The target was a peptidase dimerization domain-containing protein from Gammaproteobacteria.

Target sequence: LAIGVVTAINGASRGIIELTGKAGHAGTTPMDLRRDALAAAAEIILAVERRARAEPELVATVGHIETPGGAGNTVPGKVQMTLDLRSP

Starting minibinder sequence: QTNTFIVDLRGLGEQAEAALEALRILMENPPKHQGVVRDIAYAFLRRVRRDLRRAGHLSPEIDRMVDRLFAQVDEAAARLAKGERVLSPDQ

The two are predicted to dock like this:
Amino acid sequence: LAIGVVTAINGASRGIIELTGKAGHAGTTPMDLRRDALAAAAEIILAVERRARAEPELVATVGHIETPGGAGNTVPGKVQMTLDLRSP
Amino acid sequence: QTNTFIVDLRGLGEQAEAALEALRILMENPPKHQGVVRDIAYAFLRRVRRDLRRAGHLSPEIDRMVDRLFAQVDEAAARLAKGERVLSPDQ
Repeated sequence: LAIGVVTAINGASRGIIELTGKAGHAGTTPMDLRRDALAAAAEIILAVERRARAEPELVATVGHIETPGGAGNTVPGKVQMTLDLRSP
Repeated sequence: QTNTFIVDLRGLGEQAEAALEALRILMENPPKHQGVVRDIAYAFLRRVRRDLRRAGHLSPEIDRMVDRLFAQVDEAAARLAKGERVLSPDQ
């Protein structure tokens, strides 16, 4: 078994995705008037996973997500999540 | 190196700034990562259009603006695939 020196691997990208919608009370905000930041984040997360599965040797991770000021009875108006992309 | 993608669902004017930020990030990433950034921009624009339609705020003028933002994402991706030859005036 041999150990080799790996020359610099170019291809790590890291970032923060911040989504801003409009917070509202979950019981009184009609569905067709919502600007739900967490629902938008879910669509983005699935798009990230779908692209990574389609690209050879690409890995993509949303490793942390939060809804600042969020509550169970509130349509989220803000989401912050991390994105980590790596490839050879 | 950390890049921040800011997406704003509150107003149409701010959506132009979000699209420009997505294009800037697309141009700065390695080619394999550009597909992810492009797909993030697509998902955002599709969501914006859908939310506007549900709320009854998707006028033909606004719908055309969303179409132009999609085209800007596509144009940036095409430029990166061709090595940005259009940006080199002497080339």

All structures and binding outcomes described here were computational predictions, and none was measured.

The first variant, G35->L, was superior to the starting design by the score and became the current lead. In binder helix 2, glycine had only grazed target R51, whereas leucine rested against target R51 and E55. Adding a side chain here probably extended the interface, although binder strand 1 also gained contacts with target G4 and V5.

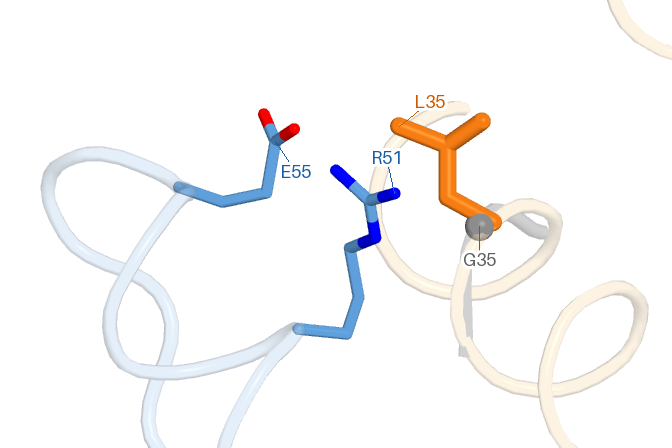
G35->L is shown beside target R51 and E55, with the old side chain gray, the new one orange and target residues blue. The close-ups each come from a single predicted structure, whose polar contacts are dashed; the text goes by what most predictions agree on, which may be fewer bonds.

T4->I/H33->R/I40->Y was expected to hurt greatly and was discarded. Binder T4 had made backbone hydrogen bonds with target G4 and V5, loop residue H33 had hydrogen-bonded to target S13 and S87, and I40 in helix 2 had packed against target I44 and V48. The variant could not be placed reliably. Crowding by the larger arginine or tyrosine was plausible, but no single edit could be blamed.

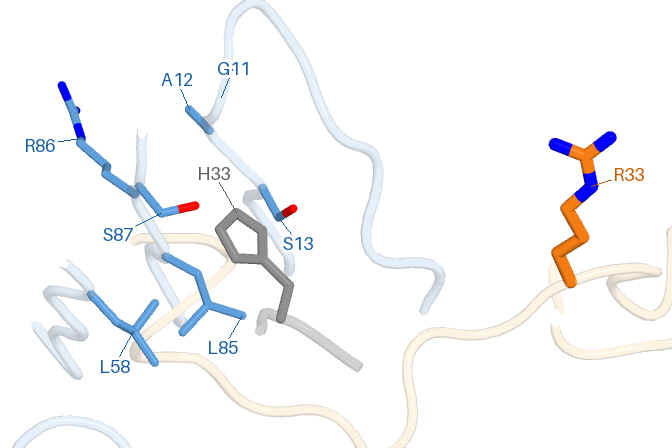
H33->R is laid onto the earlier design's pose, near target A12, S13, L85, R86 and S87.

H33->M alone was inferior by the score and was not kept. Methionine lay against target L85, R86 and S87 but gave up both hydrogen bonds and the packing against target A12 and S13, and the binder shifted. A flat ring may have filled this site better than a flexible chain.

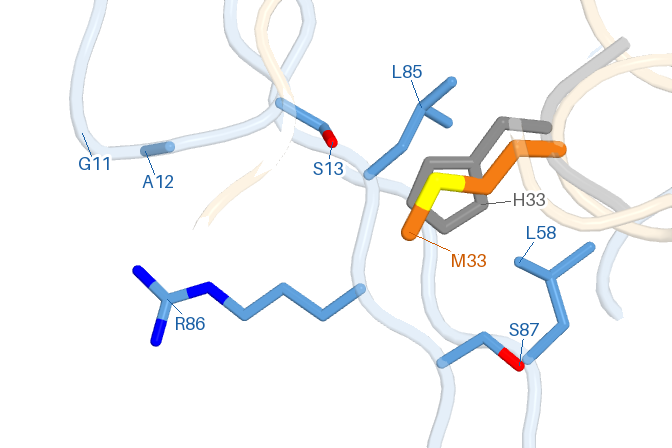
H33->M is shown among target A12, S13, L85, R86 and S87.

N3->Q/F5->M scored about level with the current lead, which was retained. Both strand 1 positions kept their backbone hydrogen bonds to the target strand around I16 and E18, and methionine took over the packing against target I17. Pairing through the backbone probably explained the tolerance for different side chains.

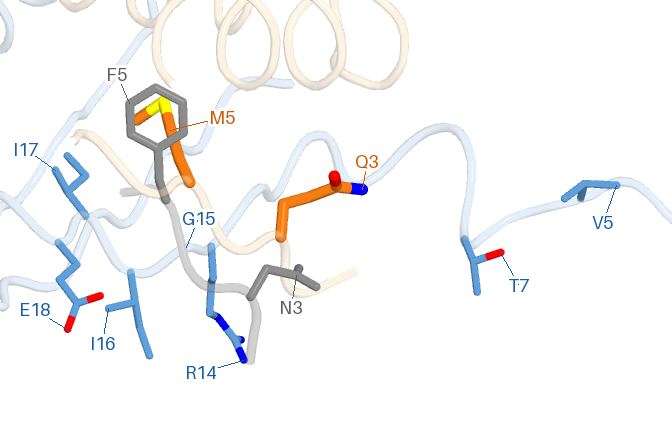
N3->Q/F5->M is shown along target R14 to E18.

By the score, T2->D/F5->L/R47->K was far inferior, and it was dropped. Binder position 2 lost its contact with target I16, while L5 preserved the strand pairing. In helix 2, K47 still touched target A39 and A40 but lacked arginine's salt bridge to target E43. Either loss could have contributed.

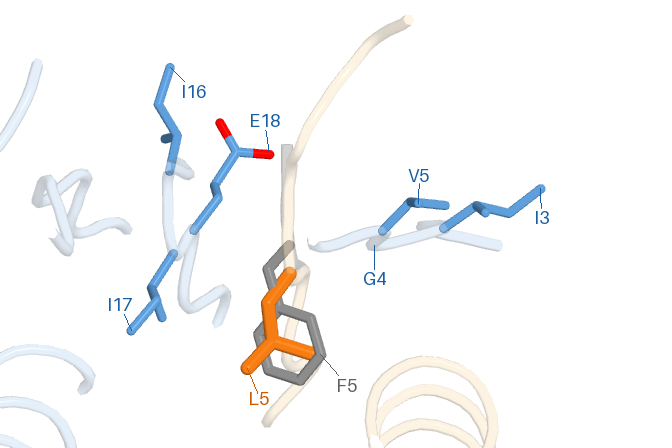
F5->L is shown with target I16, I17 and E18.

L35->N/R50->H, both in helix 2, was expected to hurt and was set aside. Binder N35 stayed against target R51 and hydrogen-bonded to target E55, but H50 could not reproduce the salt bridge to target E43. Binder N3 also lost its backbone bond to target I16. These losses may have outweighed a new salt bridge between binder R54 and target D32.

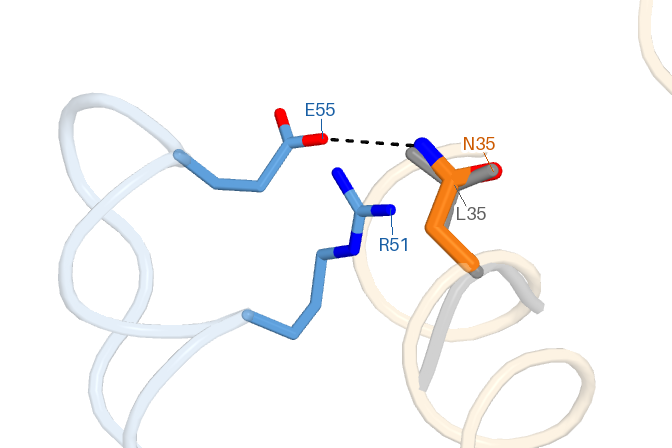
L35->N is shown beside target R51 and E55.

V7->L was expected to help and was carried forward. Like valine, this strand 1 leucine formed backbone hydrogen bonds with target E18 and T20 and leaned on target L19. Binder R10 gained contact with target G21. The longer side chain may have fitted the hydrophobic surface more fully, although its partners were unchanged.

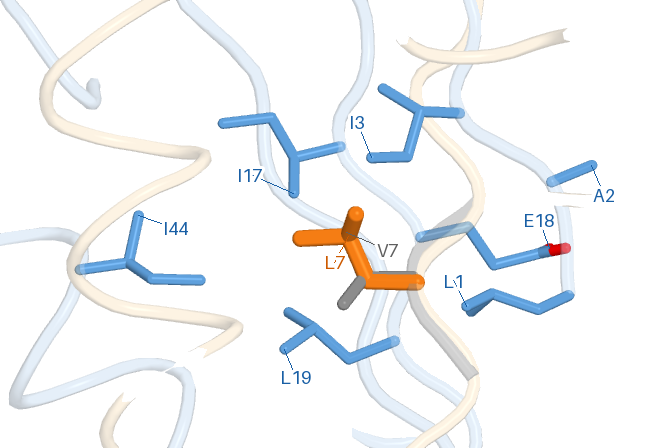
V7->L is shown with target I17, E18, L19 and I44.

F5->L/Q15->N made no appreciable difference to the score and was not adopted. Binder L5 maintained the backbone pairing and packed against target I3 and I17, while N15 in helix 1 merely brushed target L1. An aromatic ring therefore seemed unnecessary at binder position 5.

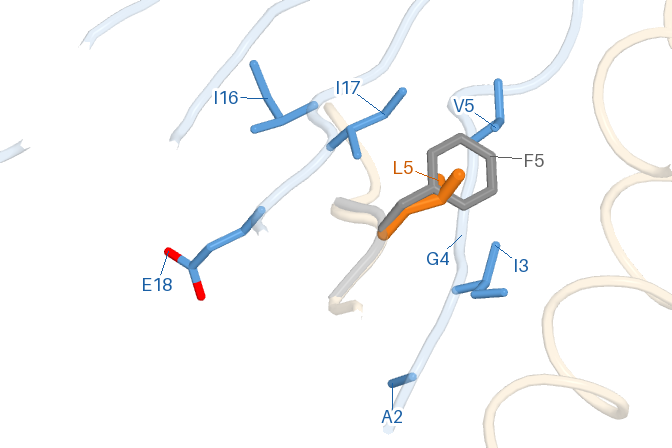
F5->L is shown near target I3, I16, I17 and E18.

The variant T4->V/D39->E/R54->Q was inferior by the score, so the current lead stood. Binder V4 had less contact with target I16 than threonine had. In helix 2, E39 still touched target R51 but lost the salt bridge, and Q54 remained against target D32. The effects of the strand and helix edits could not be separated.

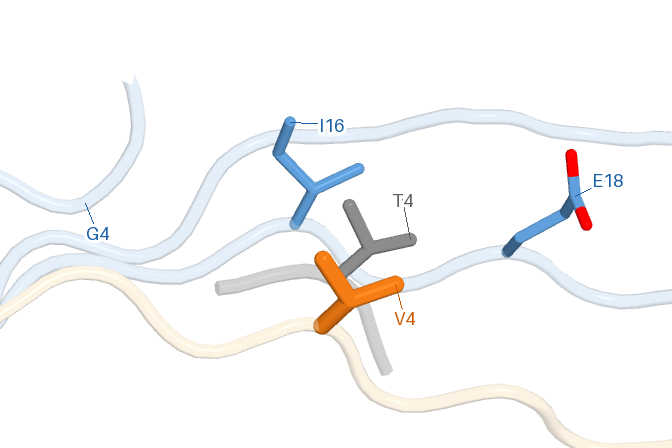
T4->V is shown with target G4, I16 and E18.

E21->A/E28->Q/P30->M/L52->A was superior by the score, and all four edits were kept. Binder P30 had scarcely reached target A8, whereas methionine in this loop settled against target S13, and nearby binder K32 gained a hydrogen bond to the backbone of target P88. The two helix 1 positions had no stable target partner, and position 52 remained marginal to target R35. A better-placed loop was one possible explanation, but no edit was isolated.

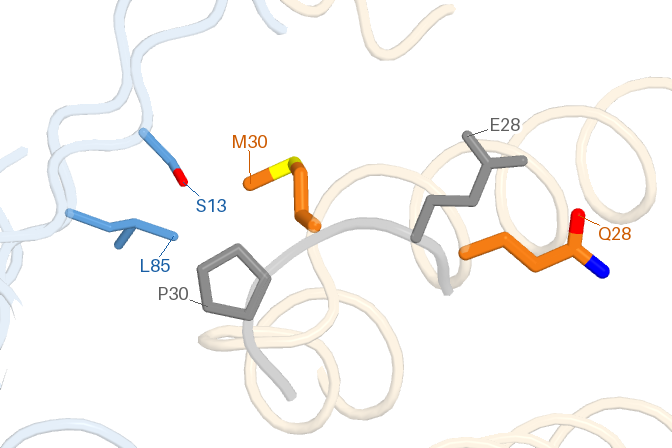
P30->M and E28->Q are shown near target S13 and L85, with the old binder laid onto the new pose.

I6->K/Q34->F/H57->E was expected to help and became the current lead. In the loop after helix 2, binder E57 formed a salt bridge with target R35, which histidine had hardly touched. Binder position 6 still only skimmed target E18, and position 34 made no lasting contact. The charge pair offered the simplest explanation, though the edits came together and binder F5 also gained packing against target L83.

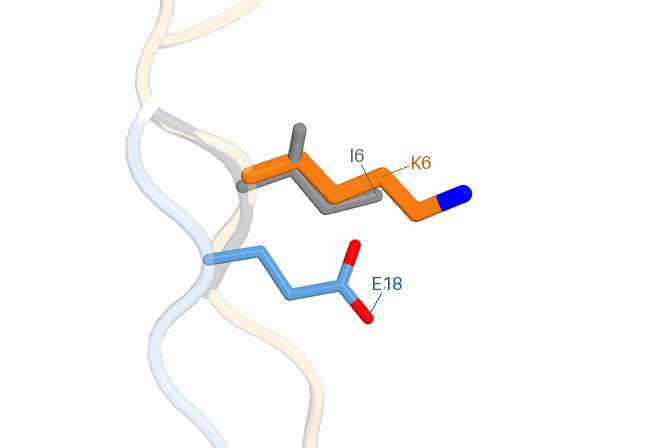
I6->K is shown beside target E18.

The score rated L20->I/P31->A superior, and both edits were carried forward. Neither position, in helix 1 and the following loop respectively, had a stable target contact before or after. Binder K32 gained packing and a hydrogen bond at target S87, while binder H33 lost its bond to the backbone of target G11. Contacts at the edited positions did not explain the gain.

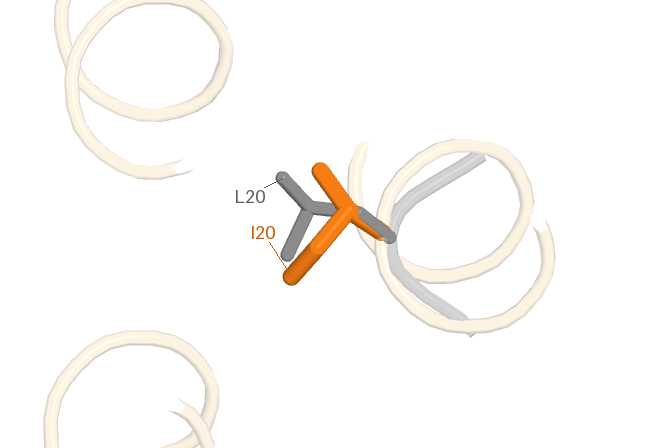
L20->I is shown with no target residue close enough to be drawn.

D39->E alone was expected neither to help nor to hurt, and aspartate was retained. The longer glutamate exchanged the salt bridge with target R51 for simple packing, while binder L35 gained contact with that arginine and binder V36 lost it. The salt bridge appeared dispensable in this background.

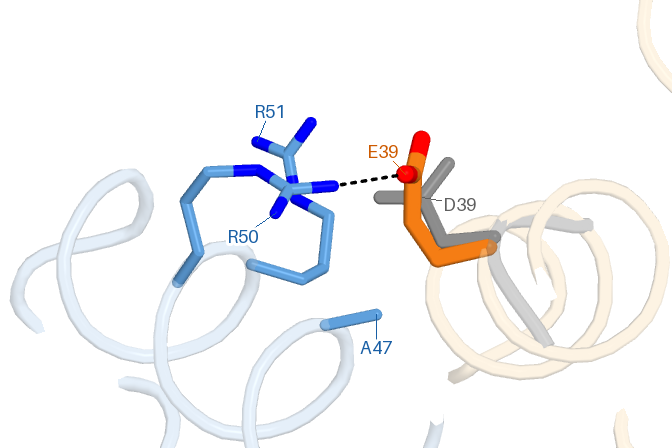
D39->E is shown with target A47, R50 and R51.

L7->I/I40->N was far inferior by the score and was rejected. Binder L7 had lain against target L19, and binder I40 against target I44 and V48, but the variant had no trustworthy bound arrangement. A polar asparagine would be expected to suit that hydrophobic patch poorly. Both variants that replaced I40 had lost a reliable pose, which suggested its importance, although each carried other edits.

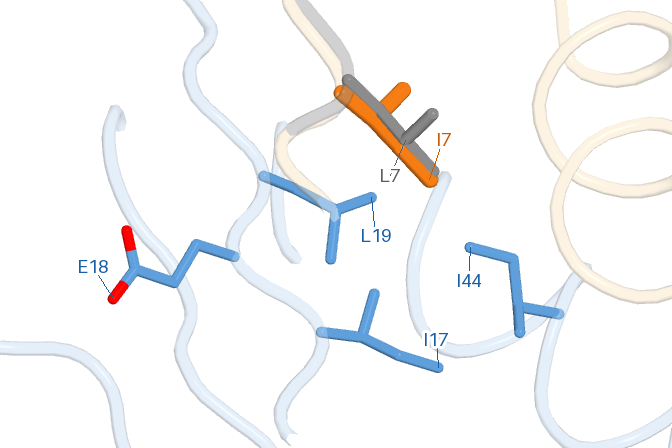
L7->I is shown with target I17, E18, L19 and I44.

With L35->D, the score was essentially unchanged, and leucine stayed. In the current lead, binder L35 made only glancing contact with target R51 and E55. Aspartate packed against the arginine but placed its negative charge near the glutamate, so attraction and repulsion may have offset each other.

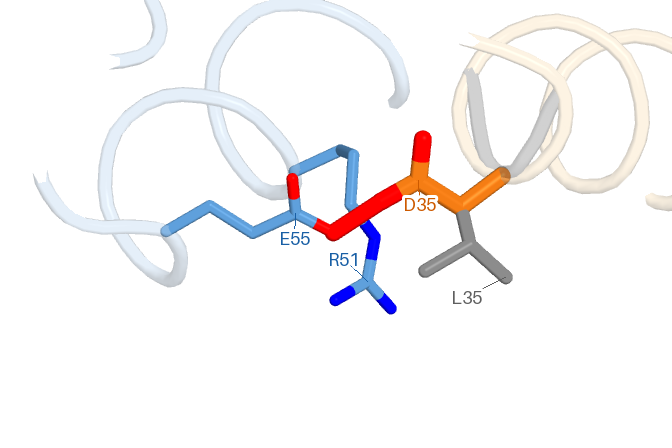
L35->D is shown beside target R51 and E55.

N3->Y/H33->F/D39->V was comparable to the current lead by the score and was not taken up. Binder Y3 kept its backbone pairing with target R14 and I16, and V39 touched target R51 without a salt bridge. Binder F33 lost histidine's hydrogen bonds but packed broadly against target A12, S13, L58 and L85 to S87. This was consistent with a ring's packing compensating for those polar contacts.

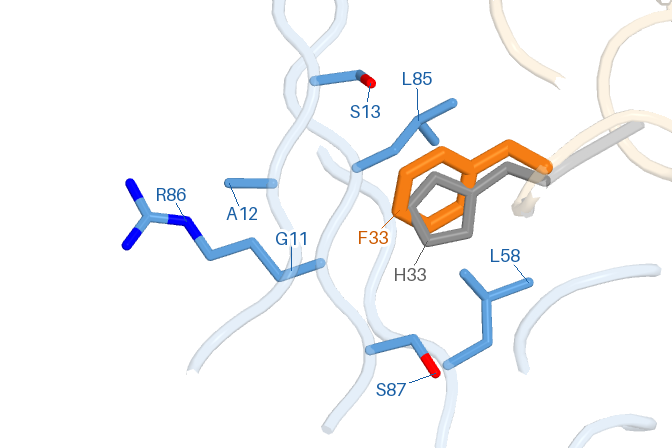
H33->F is shown among target A12, S13, L58, L85, R86 and S87.

R47->Y was expected to have little effect, and arginine was kept. Tyrosine lost the salt bridge to target E43 but still covered target A39, A40 and E43, and it added a hydrogen bond to the backbone of target D36. A large side chain with a polar tip apparently served without a positive charge.

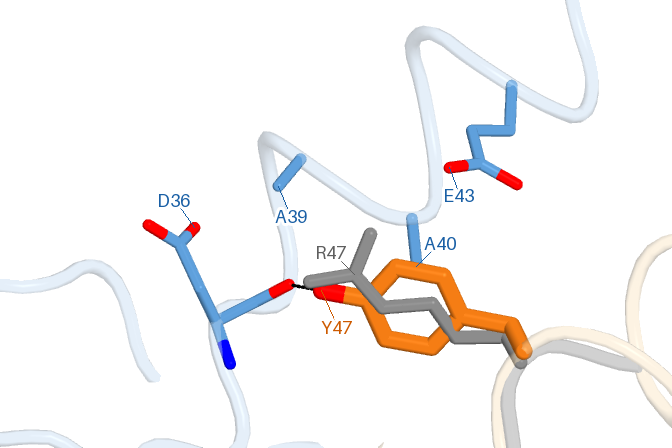
R47->Y is shown with target D36, A39, A40 and E43.

N3->L/R47->S was expected to hurt and was discarded. Binder L3 preserved the strand pairing but lost asparagine's additional hydrogen bond to the backbone of target R14. The short S47 hardly reached target A40 and E43, giving up both packing and the salt bridge, and binder H33 lost its bond to target S13. Reduced coverage of the target helix was a likely contributor, though it was not isolated.

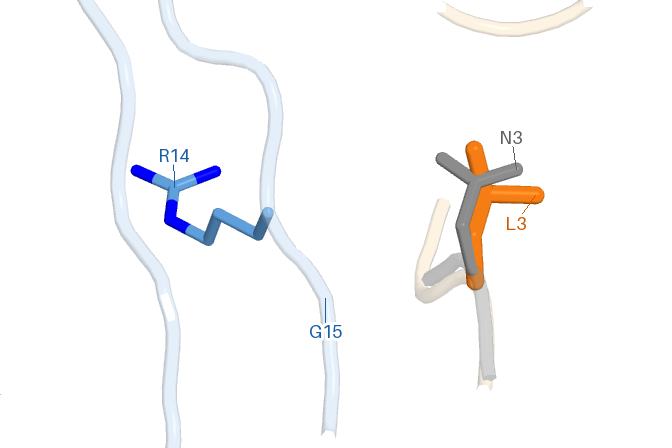
N3->L is shown beside target R14 and G15.

The best design overall was the one completed by L20->I/P31->A, and it was far superior to the start by the score. It carried I6->K/V7->L/L20->I/E21->A/E28->Q/P30->M/P31->A/Q34->F/G35->L/L52->A/H57->E, and its interface was predicted with confidence.

Final sequence: QTNTFKLDLRGLGEQAEAAIAALRILMQNMAKHFLVVRDIAYAFLRRVRRDARRAGELSPEIDRMVDRLFAQVDEAAARLAKGERVLSPDQ

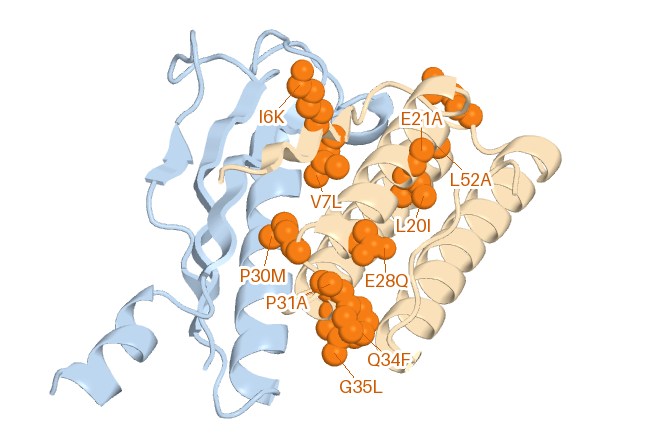
The final complex is shown with the target pale blue, the binder pale orange and side chains that differ from the start as orange spheres.

Overall, the predictions favored a binder whose positions 3, 5, 7 and 9 paired through the backbone with the target strand from R14 to T20. Hydrophobic side chains supported this pairing: phenylalanine, leucine or methionine at position 5 against target I17, and leucine in preference to valine at position 7 against target L19. In the binder loop facing target A12, S13 and L85 to S87, they favored a ring at position 33, with histidine superior to methionine and phenylalanine tolerated alongside other edits.

Along binder helix 2, the favored design placed nonpolar V36, I40 and A43 over target I44 and V48, a large arginine or tyrosine at position 47, and a side chain in place of glycine at position 35. Binder R50 and E57 complemented target E43 and R35, although neither was tested alone, while the salt bridge from position 39 appeared optional. The changes to avoid, inferred from variants with several edits, were a polar or bulky aromatic residue at position 40, a small residue at position 47, and replacements at 47 or 50 that gave up contact with target E43.